# A helical minibinder for BH0679

## The target and its site

The target is BH0679, a protein from the bacterium *Halalkalibacterium halodurans*; the sequence used may be only one of its domains.

Target sequence: MGVTYQVEMNAAIETVFRYVSEEDLMREWQCGFMENIYFHKLEGMKRKGATFVQRIHNGRKVEEYAGEIIAFHRPSFYGVRLESDYLTMEIFYRLIETEAGGTIVHFECIPTFNNWYTKAIRPFLHQSLRTMGRKQLEALKACLEQQWQGMPLESRV

The binder is a 75-residue helical minibinder.

Starting binder sequence: NKYFRAFSKSDKHLISFLELIIDIIDKFEEDAKDDDDSEEFAAYARSLKSRLYSILRVAIKNGKAHVIEEVIRSL

Modelled complex:
């Protein structure tokens, strides 16, 4: 059962796509995100099938997830699979351009609980993921909308 | 540590599970401080703490007190 959240942002779809898919830009809004460490030289473009380790600080410790890009369709569709000992998450960003030049972002997180004992706390984990998804998307919106309004250089592009 | 060397595969899974529960409780408590829905998040934290207590009680009855001690020390 997936967690979904949708929000409209006053930001161009190409900008939003970069902020959800590029590590340096993800760091500006995604709480706890530290880095992706790719197993291959990335001399070309990121694409479906690229694998990495994602490191995230959860407030107490660094967690590491085995990651794979599972969808990469610029500028409208980006997806990753993140895997730990107890949880596999597939995370999707689907972007739709609005008539006003903004972007509707549809976030989806599909958790798979890898162990019997995580099933015992499934409702709490699901609620935690829902809250995280909402807060992360709202942080992205705030990040992009402040840059859009207060940055004359960005208004020229 | 000597206790760590005695851990089995199931002990490592229990450690990971307890740490996950504690992490989620911490997130709910933090959300309760800085969110419009603070009472809702506080209620989730209290409910999950009650669940944690039940899990700890069963773990102790099953001879896993050393696992619980390790988790507490790592906090």
């Amino acid at each position: 059962m997936g967690v979904t959240y949708q929000v409209e942002m006053n930001a161009a779809i190409e900008t939003v796509f970069r902020y959800v898919s590029e590590e340096d830009l993800m760091r500006e809004w995604q709480c706890g995100f530290m880095e992706n460490i790719y197993f291959h030289k990335l001399e070309g473009m990121k694409r479906k099938g690229a694998t990495f380790v994602q490191r995230i600080h959860n407030g107490r410790k660094v967690e590491e997830y085995a990651g794979e890009i599972i969808a990469f369709h610029r500028p409208s569709f980006y997806g990753v699979r993140l895997e730990s000992d107890y949880l596999t998450m597939e995370i999707f960003y689907r972007l739709i351009e609005t008539e006003a030049g903004g972007t509707i972002v549809h976030f989806e997180c599909i958790p798979t609980f890898n162990n019997w004992y995580t099933k015992a706390i499934r409702p709490f984990l699901h609620q935690s993921l829902r809250t995280m998804g909402r807060k992360q998307l709202e942080a992205l919106k705030a990040c992009l909308e402040q840059q859009w309004q207060g940055m004359p250089l960005e208004s020229r592009v | 540590n000597k206790y760590f060397r005695a851990f089995s595969k199931s002990d490592k899974h229990l450690i990971s599970f307890l740490e996950l529960i504690i992490d989620i409780i911490d997130k709910f408590e933090e959300d309760a401080k800085d969110d419009d829905d603070s009472e809702e998040f506080a209620a989730y934290a209290r409910s999950l703490k009650s669940r944690l207590y039940s899990i700890l009680r069963v773990a102790i009855k099953n001879g896993k007190a050393h696992v619980i001690e390790e988790v507490i020390r790592s906090l």

Every structure and every binding outcome here was computed from models; nothing was measured.

The site lies mostly on target helices. Its greasy part is formed by target W116, Y117, I121, F124 and L125, with Y86 on a nearby loop. Around it sit polar and charged groups: target R60 and K61 at one side, and Q127, S128, R134 and K135 at the other. In the starting model, binder helix 1 laid F17, L20, I21, I24 and F28 along the greasy surface, while its acids D23, D26 and D31 paired with target arginines and lysine. Binder helix 2 added Y44, S47 and L48 against target F124.

Each variant below was built on the reference, the best design so far, and its substitutions were carried forward only if it was predicted to bind better.

## L20G, I24L and D35H

This variant combined L20G and I24L on helix 1 with D35H in the loop after it. It was predicted to bind far worse than the starting design, which stayed the reference. L20 had packed on target Y86 and I121, I24 on L125, and D35 had paired with target R134 and K135. The new model was too uncertain to read contacts from. Glycine has no side chain to fill L20's place, which may have contributed.

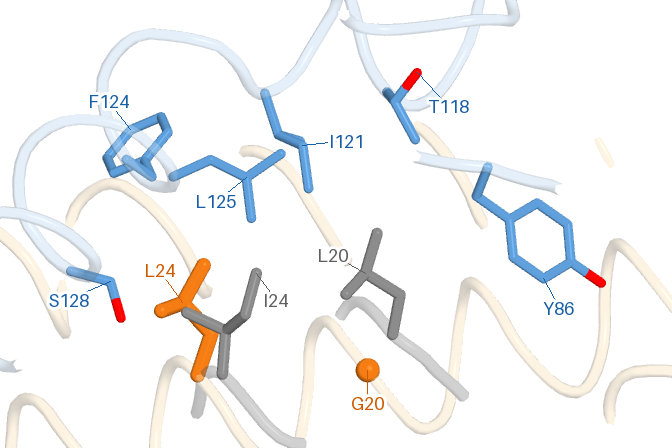
Close-up of I24L and L20G near target Y86, T118, I121, F124, L125 and S128, with the old side chains gray, the new ones orange and the target's residues blue. Only one of the repeated predictions is pictured each time, with dashes for its possible hydrogen bonds; the text goes by what most predictions agree on, which may be fewer bonds.

## H13F, I22D and D35Q

With H13F and I22D on helix 1 and D35Q in the loop, the variant was predicted to weaken binding greatly, and the reference was kept. H13 and I22 had made only marginal contact, with target Y117 and R60 respectively, whereas D35 held its salt bridges to R134 and K135. No reliable interface was modeled. Glutamine carries no charge to offer those basic residues, a plausible part of the loss.

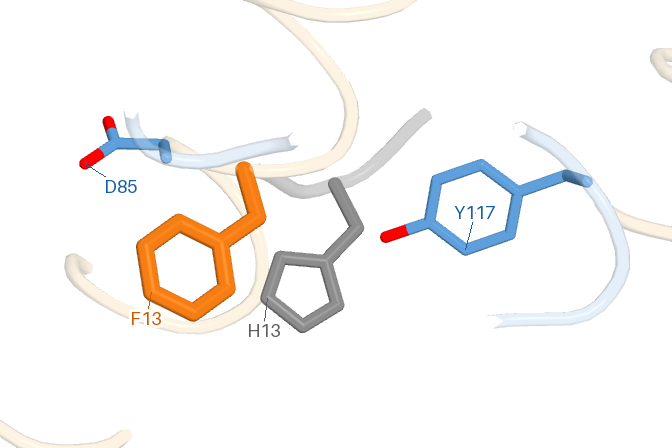
Close-up of H13F near target D85 and Y117.

## F17W, L20A and L48A

Here F17W and L20A altered helix 1, and L48A altered helix 2. Predicted binding was again far worse, so the reference stood. F17 had packed on target Y117, T118 and I121, L20 on Y86 and I121, and L48 on F124. The replacement contacts could not be trusted. Two leucines cut back to alanine probably left less greasy surface to bury, though the effect of F17W cannot be separated.

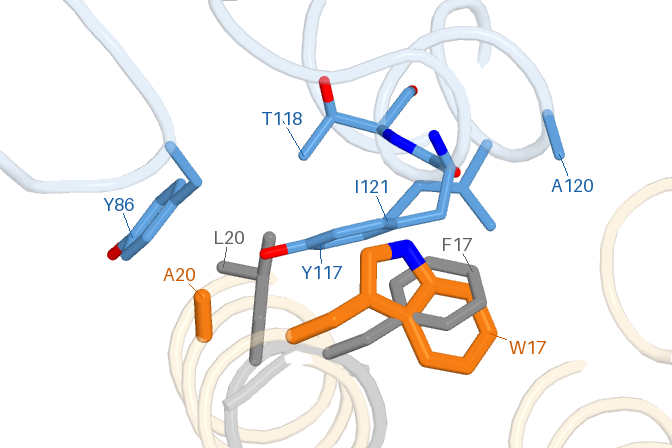
Close-up of F17W and L20A, laid onto the earlier design's pose, near target Y86, Y117, T118, A120 and I121.

## I24L, K27E and R51L

This variant paired I24L and K27E on helix 1 with R51L on helix 2. It was predicted to bind better and became the reference, carrying all three substitutions forward. L24 still packed on target L125. K27 had only grazed target S128, but E27 formed a hydrogen bond to it. R51 gave up a hydrogen bond to the backbone of A120, and L51 merely brushed I121. Elsewhere, S16 gained packing on Y117, F17 on W116 and L20 on L125, while D23 lost its hydrogen bond to N58. The new polar contact at E27 may have helped, but the three changes were not tested apart.

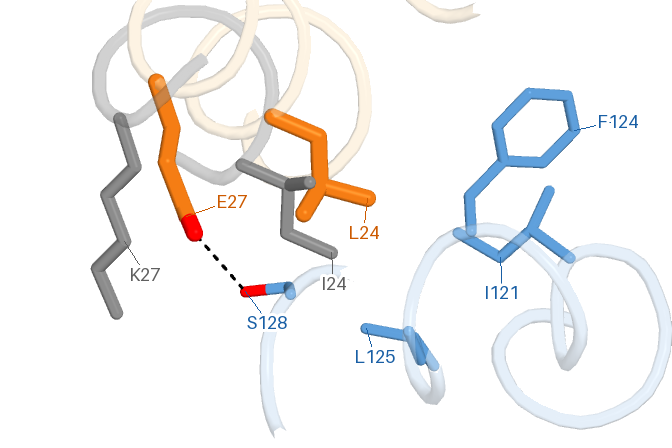
Close-up of I24L and K27E near target I121, F124, L125 and S128.

## D23E and L48Y

D23E on helix 1 and L48Y on helix 2 gave a variant predicted to bind far worse, leaving the reference unchanged. D23 had formed a salt bridge with target R60, and L48 had packed on F124. No dependable pose emerged. Since D23E keeps the negative charge, charge alone does not explain the result; the larger tyrosine may have fitted poorly.

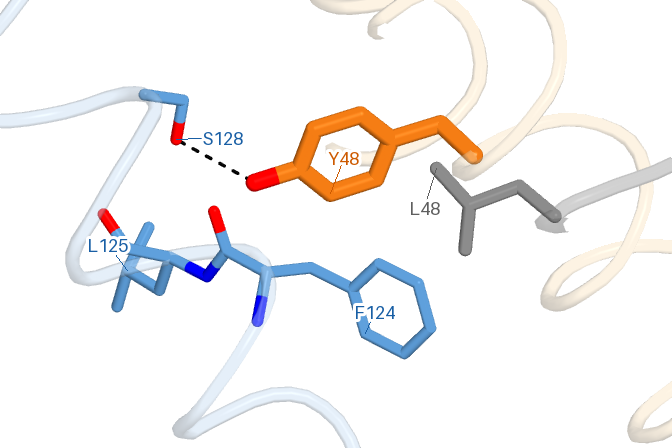
Close-up of L48Y near target F124, L125 and S128.

## L24I and Y44H

L24I returned helix 1 to its original isoleucine, alongside Y44H on helix 2. The prediction was much weaker binding, and L24 and Y44 were retained. I24 still packed on target L125, but H44 only skimmed F124 and Q127, where Y44 had packed firmly. D26 gained a salt bridge with R60, evidently not enough to compensate. Histidine's smaller, more polar ring may suit F124 less well.

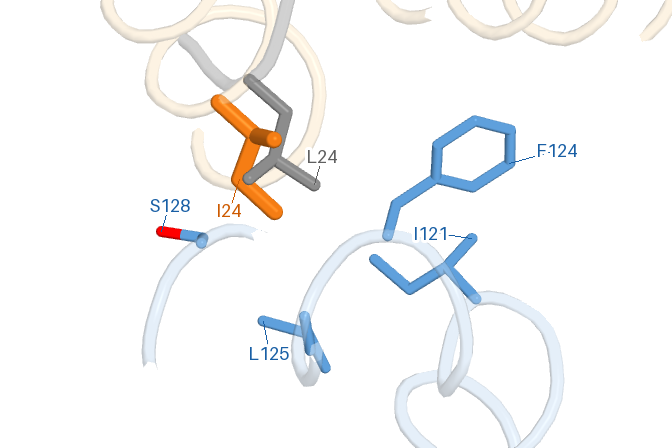
Close-up of L24I near target I121, F124, L125 and S128.

## F41L and Y44A

Both substitutions, F41L and Y44A, fell on helix 2. Predicted binding was essentially unchanged, so neither was adopted. L41 packed on target Q127 as F41 had. A44 kept contact with F124 but lost Q127. Apparently the model could do without both aromatic rings together, at least in this pairing.

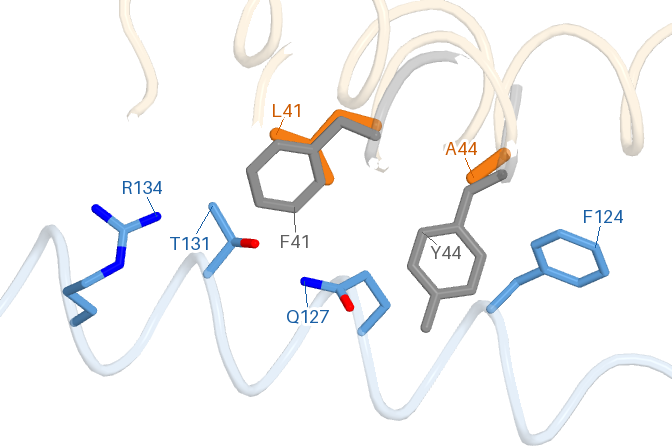
Close-up of F41L and Y44A near target F124, Q127, T131 and R134.

## L20K and F41L

L20K placed a charge on helix 1, and F41L was tried again on helix 2. The variant was predicted to bind worse, and the reference held. L20 had packed on target Y117, I121 and L125; K20 barely reached the last two. L41 preserved the contact with Q127. D26 gained a salt bridge with R60 and D31 packed on T131, but H13 lost Y117. A charged lysine is a poor match for this greasy patch, the likeliest reason.

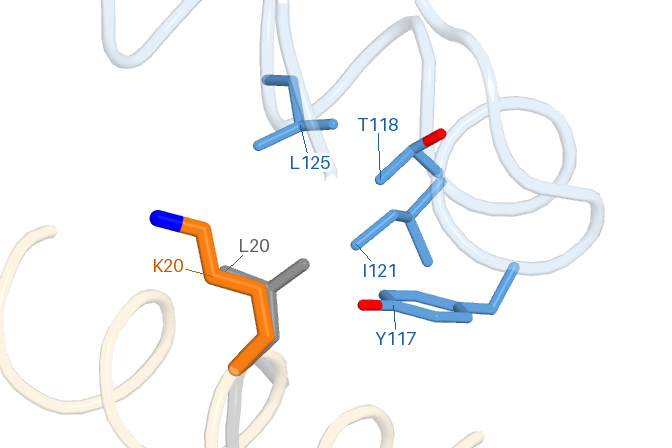
Close-up of L20K near target Y117, T118, I121 and L125.

## L24F and F41H

L24F enlarged the helix 1 side chain, while F41H changed helix 2. Binding was predicted to be far worse, and both were dropped. F24 actually touched more of the target, packing on I121, L125 and S128, and H41 swapped packing on Q127 for a hydrogen bond to T131. Yet S16 lost Y117, F17 lost W116 and L20 lost L125. The bulkier ring may have disturbed its neighbors.

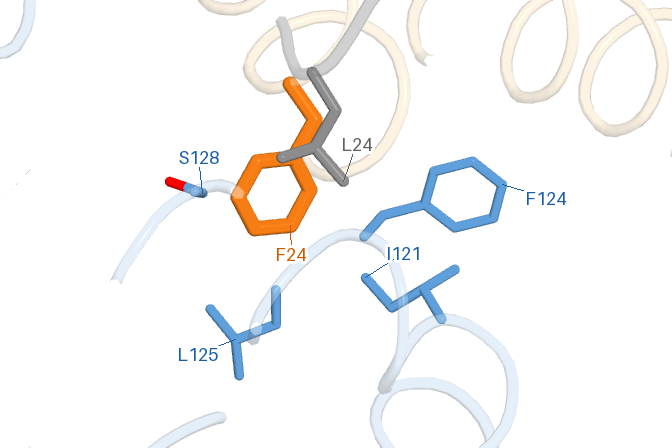
Close-up of L24F near target I121, F124, L125 and S128.

## F28N, D31Q and L51A

This variant carried F28N and D31Q on helix 1 and L51A on helix 2. It was predicted to bind worse, so the reference remained. F28 had packed on target F124, Q127 and S128, and D31 had paired with K135; N28 and Q31 held no steady contact. A51 packed on A120 and I121, but the binder had settled into a different pose. Losing an aromatic side chain and a negative charge together offers a reasonable explanation.

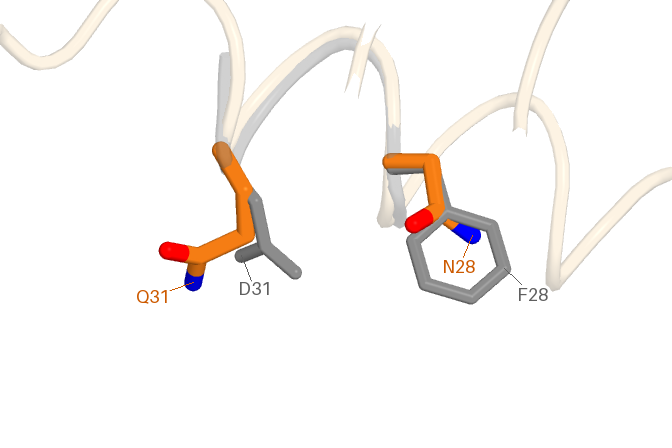
Close-up of F28N and D31Q, with the old binder laid onto the new pose and no target residue close enough to be drawn.

## S16P and S47A

S16P on helix 1 and S47A on helix 2 were predicted to weaken binding, and neither was kept. A47 packed on target F124 just as S47 had. P16, however, lost S16's contact with Y117, and F17 lost W116, although Y3 gained it. Proline tends to disrupt helices, which may account for the loss.

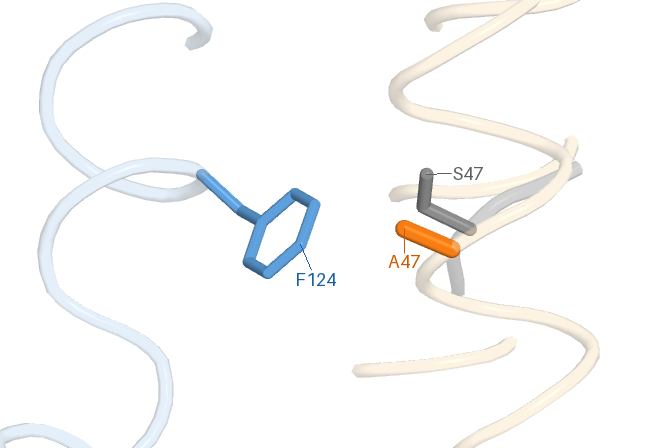
Close-up of S47A near target F124.

## L20W and E40S

L20W on helix 1 was combined with E40S on helix 2. Predicted binding fell sharply, and the reference was unchanged. W20 packed on target Y86, L87, T118, I121 and L125, a broader set than L20 had reached. But H13 and S16 both lost Y117, and F17 exchanged W116 for T118. E40's slight contact with Q127 also disappeared. Tryptophan's size may have cost more around it than it gained.

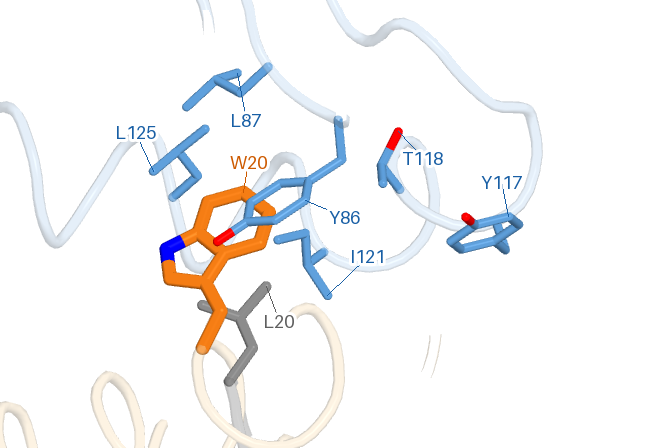
Close-up of L20W near target Y86, L87, Y117, T118, I121 and L125.

## F17Y, L24V and E27D

All three substitutions, F17Y, L24V and E27D, were on helix 1. The variant was predicted to bind far worse, and none was retained. Y17 gained a hydrogen bond to the backbone of target Y117 but lost W116. V24 only grazed F124, L125 and S128, and D27 lost E27's hydrogen bond to S128. Valine and aspartate are both smaller than what they replaced, so weaker reach is a likely factor.

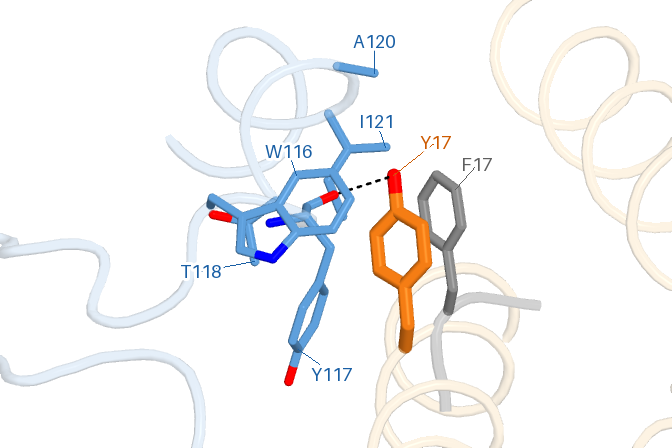
Close-up of F17Y near target W116, Y117, T118, A120 and I121.

## L24F, E27D and L48Y

This variant brought together L24F and E27D on helix 1 with L48Y on helix 2. It was predicted to bind far worse, and the reference stayed put. L24 had packed on target L125, E27 had bonded to S128 and L48 had packed on F124. The model gave no trustworthy replacement contacts. Two added aromatic rings may have been too bulky here.

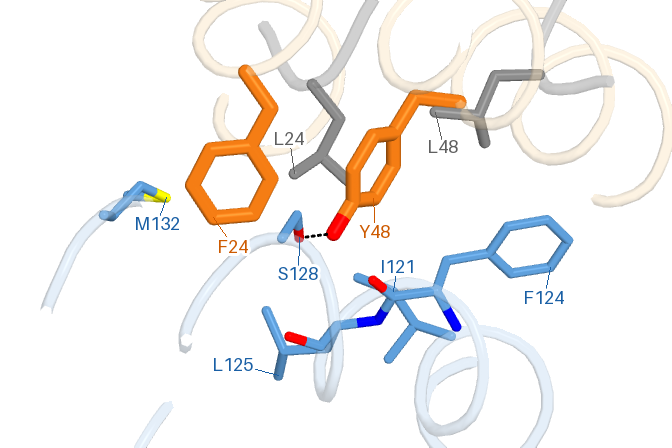
Close-up of L48Y and L24F near target I121, F124, L125, S128 and M132.

## F17L and E19N

F17L and E19N sit close together on helix 1. The variant was predicted to bind better, and both substitutions entered the reference. L17 kept target Y117 and I121 but gave up W116. E19 had barely touched R60, whereas N19 formed a hydrogen bond to it. I21 gained packing on I121 and L24 on F124, while L20 lost L125. The new polar contact at N19 may have contributed, though the pair was never separated.

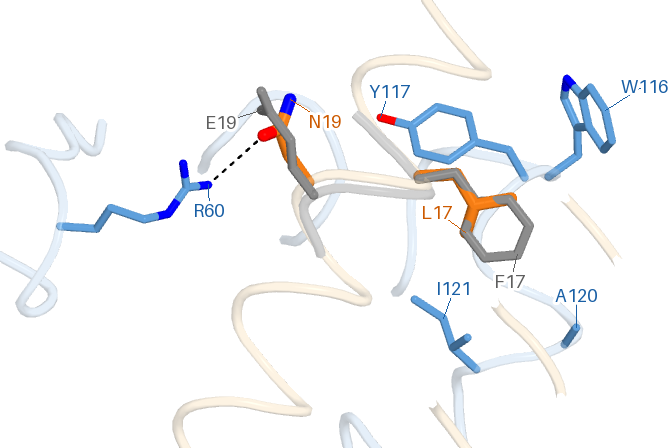
Close-up of F17L and E19N near target R60, W116, Y117, A120 and I121.

## I21T, F28Y and L48I

I21T and F28Y changed helix 1, and L48I changed helix 2. Binding was predicted to be worse, so the reference was kept. T21 barely touched target I121, where I21 had packed. Y28 formed hydrogen bonds to the backbone of F124 and S128 but packed only on Q127. I48 still packed on F124, and L51 gained A120, while H13 lost its hydrogen bond to W116. The smaller, more polar threonine may have weakened the greasy contact.

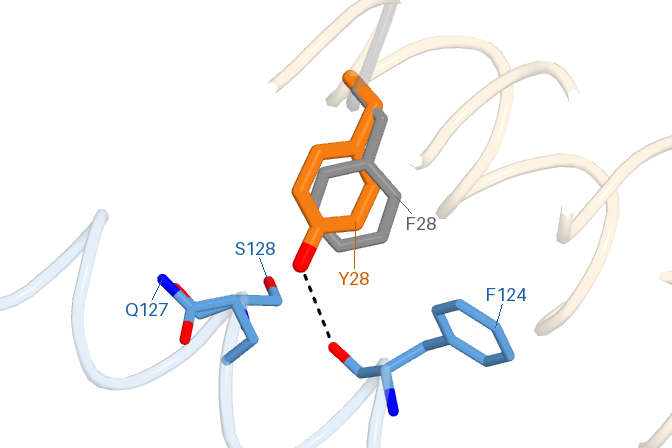
Close-up of F28Y near target F124, Q127 and S128.

## L17M, N19S and E27V

L17M, N19S and E27V all altered helix 1. The variant was predicted to bind far worse, and the reference did not change. M17 packed on target W116 and Y117 but lost I121. S19 held no steady contact in place of N19's hydrogen bond to R60, and V27 only grazed S128. I21 lost I121 and L24 lost F124, though L20 gained L125. Losing two polar contacts at once probably contributed.

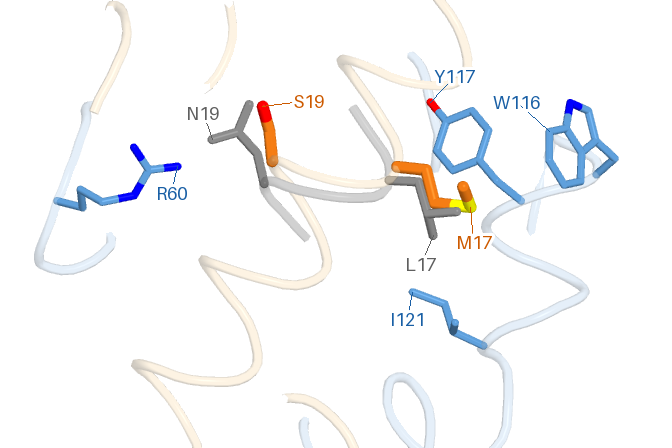
Close-up of L17M and N19S near target R60, W116, Y117 and I121.

## The final design

The best design was the variant with F17L and E19N, built on I24L, K27E and R51L. It is predicted to bind far better than the starting design, through a confidently modeled interface.

Final binder sequence: NKYFRAFSKSDKHLISLLNLIIDLIDEFEEDAKDDDDSEEFAAYARSLKSLLYSILRVAIKNGKAHVIEEVIRSL

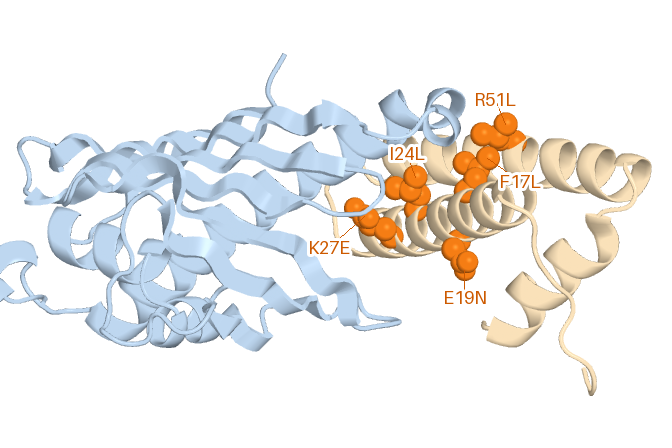
The whole final complex, with the target pale blue, the binder pale orange and the side chains that differ from the start shown as orange spheres.

## What this target wants from a binder

The predictions favor a greasy stripe along binder helix 1 facing target Y117, I121, F124 and L125. Leucine is the best-supported choice at positions 17, 20 and 24. At 20, glycine, alanine, lysine and tryptophan all appeared in weaker variants; at 24, so did isoleucine, valine and phenylalanine. I21 and F28 complete the stripe, and their replacements also fared worse, always in company.

Around that stripe, the predictions favor matched polar groups: N19 and D23 toward target R60, E27 toward S128, and acids at D31 and D35 toward K135 and R134. Shortening E27 to aspartate or making it valine never helped, nor did removing the charge at D31 or D35.

On helix 2, L48 against target F124 is worth keeping, since alanine, tyrosine and isoleucine there all came in weaker variants. Positions 41 and 44 look more forgiving, as F41L with Y44A made no real difference, though Y44H appeared in a much weaker variant.

What to avoid, on these predictions, is charge within the greasy stripe, proline in helix 1, and oversized rings that gain contacts of their own while neighbors lose theirs. Most substitutions were tested in combination, so these are leanings for single positions, not proofs.